The starting design is an antibody Fv set against a rhodanese-like domain-containing protein from Actinomycetota. The structures and binding outcomes described here are all computed predictions, not measurements.

Target sequence: MTDWEHPADAATAAGYFSARLACETDCADVAVARADPDLGGRLVVIDARSADAYAAGHLPGAVRLPEPTVESLAAFGDDALLVTYCWGPHCNGATKLASRIAALGFGVREMLGGVWGWQQEGFELETQS

Starting design: VH: EVQLQESGPSLVKPSQTLSLTCSVTGDSVSSHQRSWIRKFPGNKLEYMGYINKHEVLFYHPSLKSRISITRDTSKNQYYLQLNSVTTEDTATYYCASEWHGVWGAGTTVTVSS VL: DIVLTQSPATLSVTPGDSVSLSCRASQSVNRRLHWYQQKSHESPRLLIKYATSLASGIPSRFSGSGSGTDFTLSINSVETEDFGMYFCQQRYPEPSTFGGGTKLEIK

Predicted structure:
Amino acid sequence: MTDWEHPADAATAAGYFSARLACETDCADVAVARADPDLGGRLVVIDARSADAYAAGHLPGAVRLPEPTVESLAAFGDDALLVTYCWGPHCNGATKLASRIAALGFGVREMLGGVWGWQQEGFELETQS
Amino acid sequence: EVQLQESGPSLVKPSQTLSLTCSVTGDSVSSHQRSWIRKFPGNKLEYMGYINKHEVLFYHPSLKSRISITRDTSKNQYYLQLNSVTTEDTATYYCASEWHGVWGAGTTVTVSS
Amino acid sequence: DIVLTQSPATLSVTPGDSVSLSCRASQSVNRRLHWYQQKSHESPRLLIKYATSLASGIPSRFSGSGSGTDFTLSINSVETEDFGMYFCQQRYPEPSTFGGGTKLEIK
């Protein structure tokens, strides 16, 4: 149960939420970045779901990278902006994938909301990469 | 301002090793991905490979048995070595930093007896 | 390997004309396509990155468009310094490949 009387102190909370902003993004911001003439080409949206889920519908231009390696990540180029996503709030696959990518030395963000959030914003999926 | 300059022999005999140097100025050679690209007679370009900041290598599959890319941070240089050359390796060789969009002027290497 | 097909092979124009150069990929490269200019005896010069982003220091008369398989480089009001070769390059998947080029020459 939440201990409403004892929240984290302000300094701790500020640090935590700043780190979240650096490591996370949302569906609307990804959609804006995809459409941006300067950012859109740099964006690499990585689907953390199964091959079957990907085939049934994924974010436009998304790729699967179930086994990230330094080589597979380097192939996207020095200026790539990596973003992971999964099904939605109940799926930690995107967090696990982002953790592995970061451990390999690459910058990454997780898109909050996953496929569910993307569709709630009214954005389309694609069925062919 | 990042600049790249190729250096090395202009003539290499068949079966020998082609060795080229790229000198980098305006940036540390280890800061970004550094690549080698060649242009054949007839203007066809081939991406030969790269070394990135973590020393991860990529080599074009057709060259993988013969190519080596290395770097030396103390000299701020990176290198191409291509073994067992034939006349089909005659080309202009470029070093490039794709992050910066900068290529060297190129060096023409002829493979001939 | 992804094949990039550029057309036309040669384009003859008078300074002041506006032109479009085509690059077609054999499969989708998303927006991972770059355009270069190369004049005789010079190094290639990056013009456009990621299909649409103008590279630093490039005049605004250059622009790029397209996504997927069909890409266009446009030059509005060609100037005398624009004559030369133009290449497209795709970055991913590996290996990176280049188009055969379009020569822009004075009529």

Binder residues carry H: for the heavy chain or L: for the light, and target residues have no prefix. Numbering runs sequentially along each chain.

The Fv covers two stretches of the target. On one, L:Arg31 hydrogen-bonds to the backbone of Arg34, Asp36 and Pro37, L:Thr52 to that of Pro37, and L:Ser53 to Asp38. On the other, H:Val56 rests against Val70 and Glu71, L:Tyr92 against Ala75 and Phe76, and L:Glu94 against Ala75. H:Trp99 covers Asp78 and Asp79, and the H:Gln33 backbone bonds to Asp78. L:Tyr50 spans both stretches, lying on Gly41 and Arg42 while hydrogen-bonding to Asp79.

## Variant 1

With L:arginine 32 to threonine and L:tyrosine 92 to aspartate, predicted affinity falls sharply. L:Arg32, in CDR-L1, only grazes Gly41, Leu43 and Val44 beforehand, while L:Tyr92, in CDR-L3, covers Ala75 and Phe76. The variant cannot be placed reliably, so its contacts are unknown. Replacing a ring with a charge beside nonpolar residues may be costly, but either edit could be responsible.

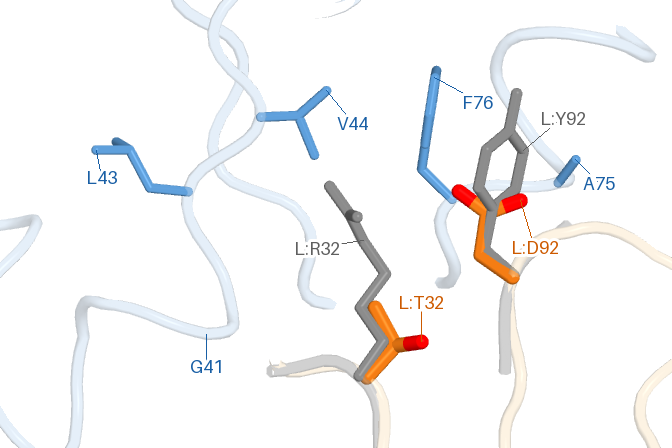
L:Tyr92 to aspartate and L:Arg32 to threonine, overlaid on the earlier pose near Gly41, Val44, Ala75 and Phe76, with old side chains gray, new ones orange and target residues blue. Each close-up shows one of several predicted models, with close polar atoms joined by dashes; some don't hold up in repeat predictions, and the text doesn't count them.

## Variant 2

L:tyrosine 50 to histidine and L:arginine 91 to threonine make the modelled interaction stronger. In CDR-L2, the smaller histidine keeps Gly41, Arg42 and the hydrogen bond to Asp79, but no longer lies against that aspartate. L:Arg91 brushes Ala75 and Gly77 through Asp79; threonine brushes only Ala75.

Elsewhere, L:Arg32 gains a salt bridge with Asp79 and a bond to the Arg42 backbone, and L:Asn30 bonds to the Gly61 backbone. The smaller side chains may give L:Arg32 room. Both edits carry forward, making this the working design.

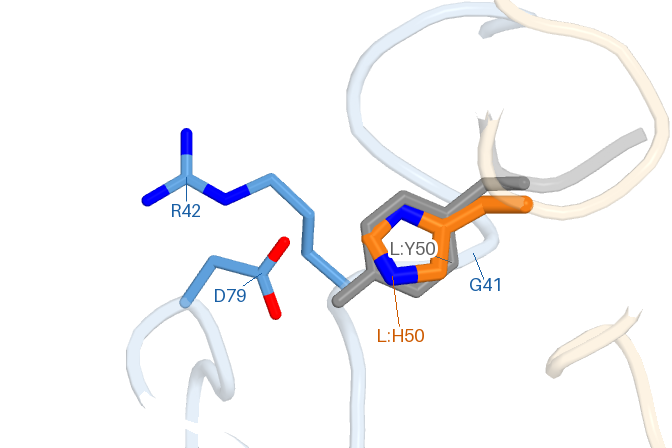
L:Tyr50 to histidine, beside Gly41, Arg42 and Asp79.

## Variant 3

Predicted affinity rises on combining H:glutamine 33 to arginine, L:histidine 50 to asparagine and L:glutamate 94 to valine. In CDR-H1, arginine keeps the backbone bond to Asp78 and adds a bond to the Ala74 backbone. Asparagine gives up Arg42 but holds Gly41 and Asp79. Valine touches Ala75 as glutamate does, and H:Tyr50 gains a bond to the Ala75 backbone.

Adding a positive charge and removing a negative one plausibly suits this acidic surface, though no edit is isolated. All three join the working design.

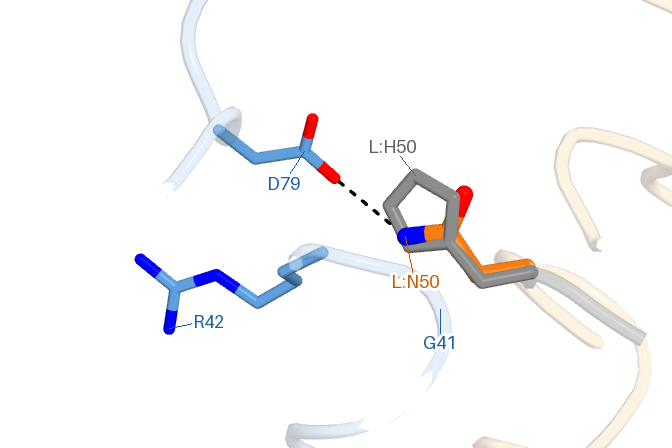
L:His50 to asparagine, beside Gly41, Arg42 and Asp79.

## Variant 4

The edits L:asparagine 50 to arginine, L:serine 53 to threonine and L:tyrosine 92 to phenylalanine lower predicted affinity. Arginine reaches Arg42 and forms a salt bridge with Asp79, but the framework residue L:Lys49 loses its own, so the charge pairing may simply change hands. Threonine still bonds to Pro37 and Asp38, without serine's close fit against Asp38, and L:Thr52 fits less closely against Pro37. Phenylalanine preserves the Ala75 and Phe76 contacts. The working design stays.

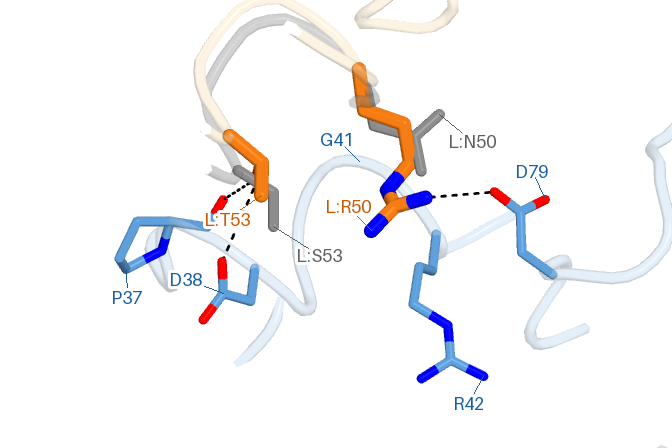
L:Asn50 to arginine and L:Ser53 to threonine, with Pro37, Asp38, Gly41, Arg42 and Asp79.

## Variant 5

After L:threonine 52 to serine, L:serine 53 to threonine and L:tyrosine 92 to valine, the modelled interaction is much weaker. Both CDR-L2 positions still bond to the Pro37 backbone, but L:52 loses its packing against the proline and L:53 loses Asp38. Valine keeps Phe76 without Ala75. These conservative-looking swaps apparently loosen both stretches at once, and none is kept.

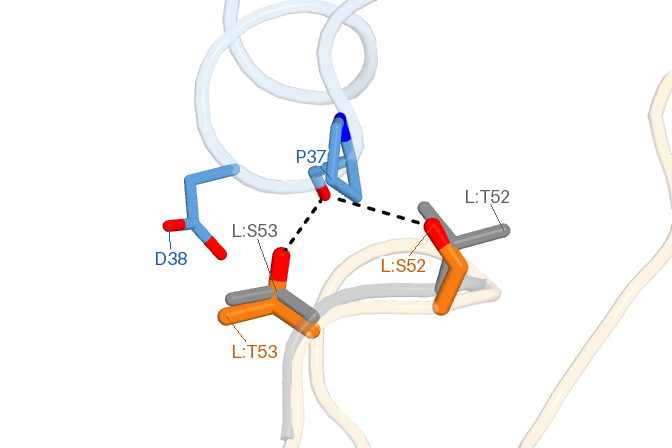
L:Ser53 to threonine and L:Thr52 to serine, beside Pro37 and Asp38.

## Variant 6

Predicted affinity decreases with H:arginine 33 to glutamine, H:tryptophan 99 to tyrosine and L:asparagine 50 to tyrosine. Glutamine drops the Ala74 bond, and the smaller CDR-H3 ring covers Asp79 but not Asp78. L:Tyr50 regains its broad starting contacts, and L:Arg31 bonds to the Asp36 backbone. However, L:Arg32 loses its salt bridge and L:Ser53 its backbone bond to Pro37, which may outweigh those gains. The working design is unchanged.

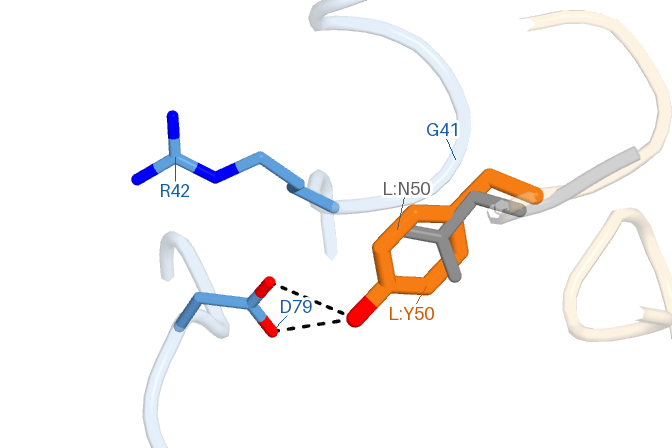
L:Asn50 to tyrosine, with Gly41, Arg42 and Asp79.

## Variant 7

H:arginine 33 to phenylalanine with L:asparagine 50 to tyrosine brings a large fall in predicted affinity. Phenylalanine lies against Asp78 and keeps the backbone bond there, but its ring cannot hydrogen-bond to Ala74. L:Arg31 and L:Thr52 lose packing against Gly41 and Pro37, respectively. Tyrosine again spreads over Gly41, Arg42 and Asp79, and again the L:Arg32 salt bridge disappears, suggesting that this ring crowds the aspartate. Neither edit is kept.

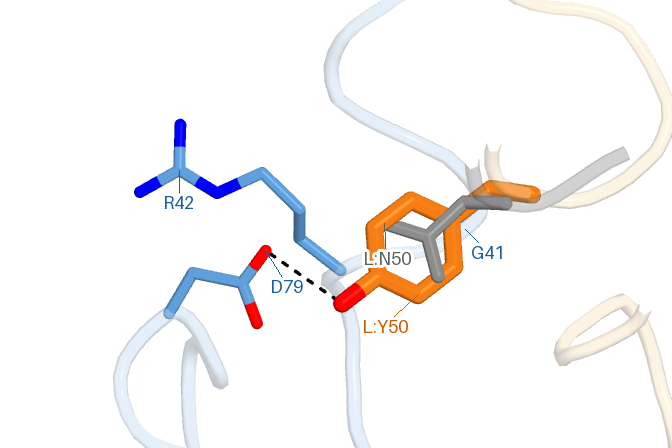
L:Asn50 to tyrosine, next to Gly41, Arg42 and Asp79.

## Variant 8

Under H:asparagine 52 to isoleucine, L:arginine 32 to glutamine and L:tyrosine 92 to phenylalanine, the modelled interaction gets far weaker. No trustworthy binding arrangement emerges, and the edits are dropped. In the working design, H:Asn52 of CDR-H2 only skims Ala74 and Asp78, whereas L:Arg32 bonds to the Gly41, Arg42 and Phe76 backbones and pairs with Asp79. Shorter, neutral glutamine is unlikely to replace that network, making it a suspect, although the other edits may contribute.

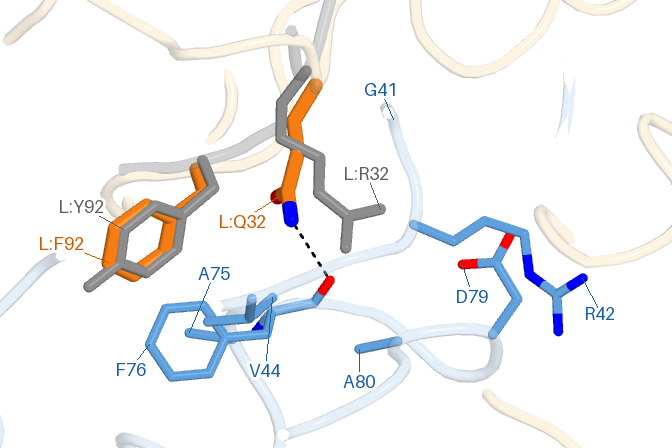
L:Arg32 to glutamine and L:Tyr92 to phenylalanine, around Gly41, Arg42, Ala75, Phe76 and Asp79.

## Variant 9

L:tyrosine 92 to isoleucine and L:valine 94 to leucine send predicted affinity steeply down. Leucine maintains valine's contact with Ala75. Isoleucine, like valine earlier at L:92, holds Phe76 but loses Ala75. A branched side chain probably cannot cover this patch as a flat ring does. The working design stands.

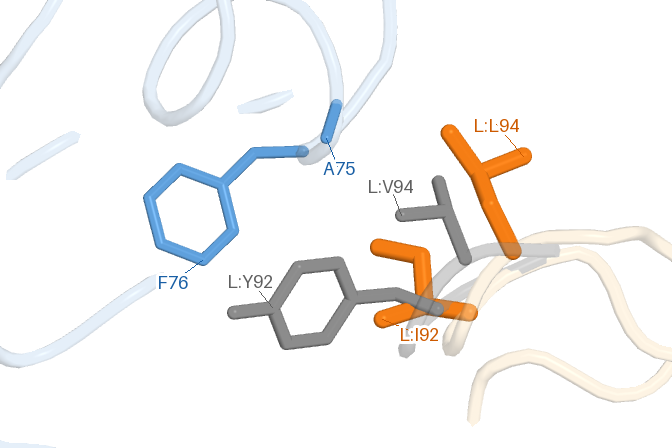
L:Tyr92 to isoleucine and L:Val94 to leucine, beside Ala75 and Phe76.

## Variant 10

Predicted affinity falls a long way with H:arginine 33 to threonine, L:asparagine 30 to glycine and L:tyrosine 92 to glutamine. Threonine trades the Ala74 bond for a side-chain bond to Asp78, glycine loses Gly61, and glutamine only brushes Ala75 and Phe76. H:Tyr50 and L:Val94 both let go of Ala75, and L:Arg32 loses its Arg42 bond. A new contact between H:His54 and Phe106 apparently cannot compensate, and nothing carries forward.

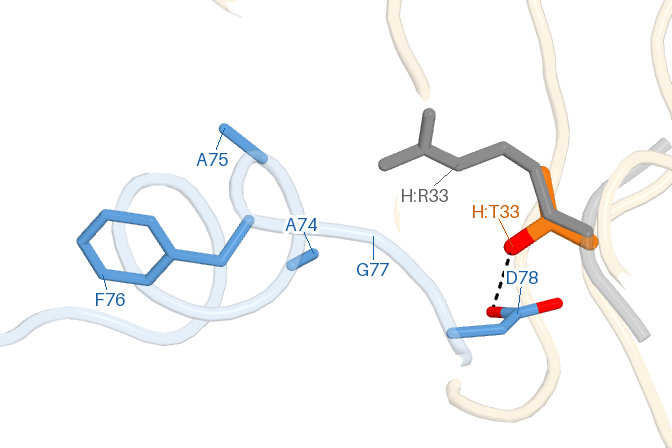
H:Arg33 to threonine, along the stretch from Ala74 to Asp78.

## Variant 11

The modelled interaction weakens with H:arginine 33 to threonine and H:asparagine 52 to methionine. Threonine again bonds to Asp78 at the expense of Ala74. Methionine settles against Ala74 and H:His32 against Asp78, but H:Val56 loses Ala74 and H:Tyr50 its Ala75 bond. The new packing seems a poor exchange for these contacts at the helix end, and both edits are set aside.

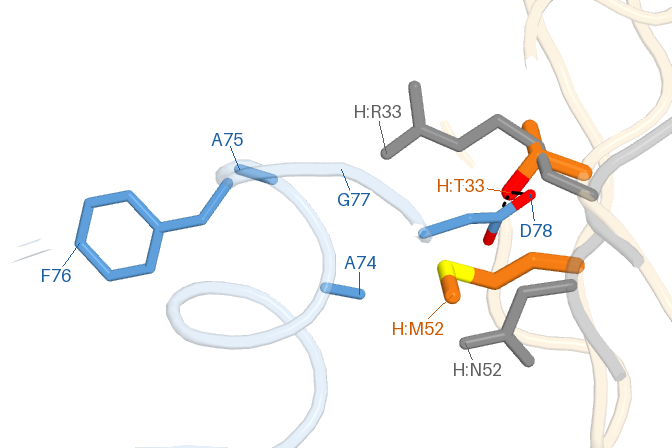
H:Arg33 to threonine and H:Asn52 to methionine, near Ala74, Ala75 and Asp78.

## Variant 12

Together, H:arginine 33 to phenylalanine, L:asparagine 50 to tyrosine and L:tyrosine 92 to phenylalanine greatly decrease predicted affinity. The placement is too uncertain to read contacts from. The first two edits already fare badly in variant 7, so this result says little about removing the L:Tyr92 hydroxyl. The working design remains.

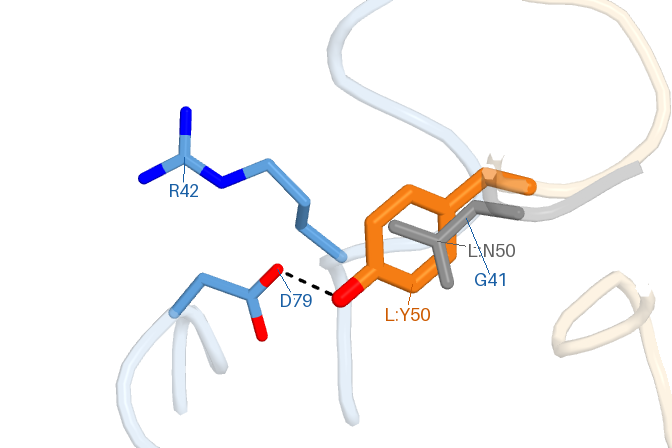
L:Asn50 to tyrosine, shown with Gly41, Arg42 and Asp79.

## Variant 13

For L:asparagine 50 to lysine and L:threonine 52 to serine, the modelled interaction is much weaker. Asparagine normally contacts Gly41 and Asp79, and threonine Pro37, but no dependable structure shows what replaces these contacts. Lysine might crowd L:Lys49 and L:Arg32 around Asp79, and serine lacks a methyl to lay against the proline. Neither is retained.

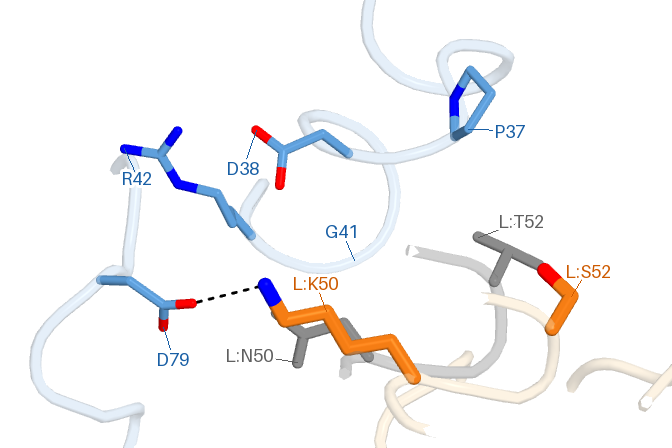
L:Asn50 to lysine and L:Thr52 to serine, with Pro37, Asp38, Gly41, Arg42 and Asp79.

## Variant 14

H:leucine 57 to phenylalanine and L:tyrosine 92 to tryptophan leave predicted affinity about level. The faint CDR-H2 contact between leucine and Glu71 disappears. Tryptophan keeps Ala75 and Phe76 and extends to Val63, while H:Tyr50 loses its Ala75 bond. A larger ring seems tolerated, but the pair offers no clear gain and is not adopted.

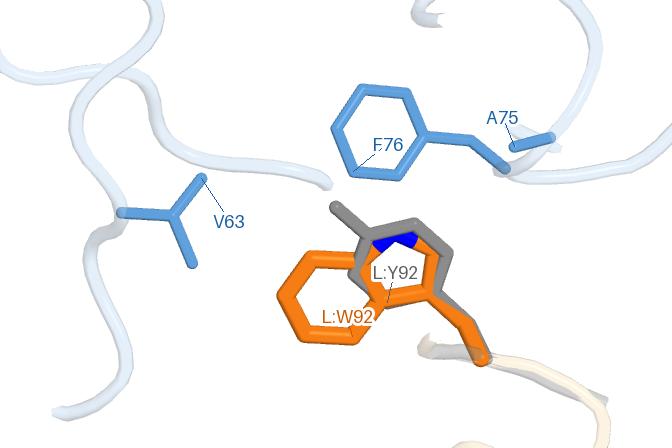
L:Tyr92 to tryptophan, with Val63, Ala75 and Phe76.

## The resulting design

The best design overall is variant 3, which carries H:Arg33, L:Asn50, L:Thr91 and L:Val94. Its predicted affinity is far above that of the start, and its interface is modelled with confidence.

Final design: VH: EVQLQESGPSLVKPSQTLSLTCSVTGDSVSSHRRSWIRKFPGNKLEYMGYINKHEVLFYHPSLKSRISITRDTSKNQYYLQLNSVTTEDTATYYCASEWHGVWGAGTTVTVSS VL: DIVLTQSPATLSVTPGDSVSLSCRASQSVNRRLHWYQQKSHESPRLLIKNATSLASGIPSRFSGSGSGTDFTLSINSVETEDFGMYFCQQTYPVPSTFGGGTKLEIK

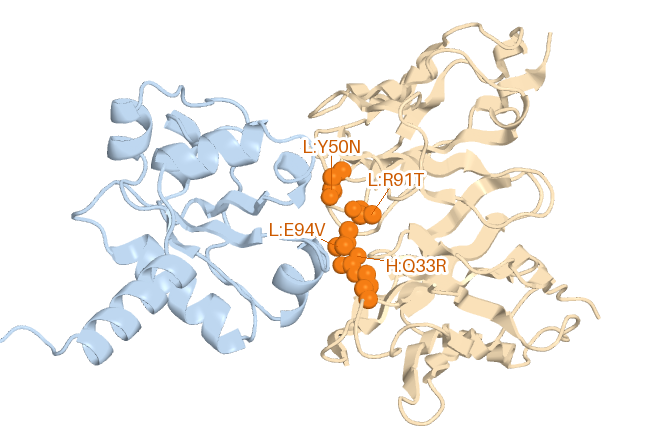
The whole final complex, with the target pale blue, the binder pale orange and side chains that differ from the start as orange spheres.

## What this target wants

Because the edits come in groups, preferences at single positions are inferences. The predictions favor positive charges from L:Arg32 and L:Lys49 at Asp79, with a compact hydrogen-bonding residue at L:50 and threonine at L:91. They also favor side chains that bond to exposed backbone: H:Arg33 to Ala74, H:Tyr50 to Ala75, L:Asn30 to Gly61, and L:Arg31 and L:Arg32 along the stretch from Arg34 to Arg42.

The Ala75 and Phe76 patch appears to want tyrosine or tryptophan at L:92, with nonpolar L:Val94 alongside. L:Thr52 and L:Ser53 suit the Pro37 and Asp38 loop, H:Trp99 covers Asp78 and Asp79, and H:Val56 rests on the preceding helix.

The predictions argue against replacing either L:Arg32 or H:Arg33, putting tyrosine or another positive charge at L:50, using nonaromatic residues at L:92, and interchanging serine and threonine at L:52 or L:53.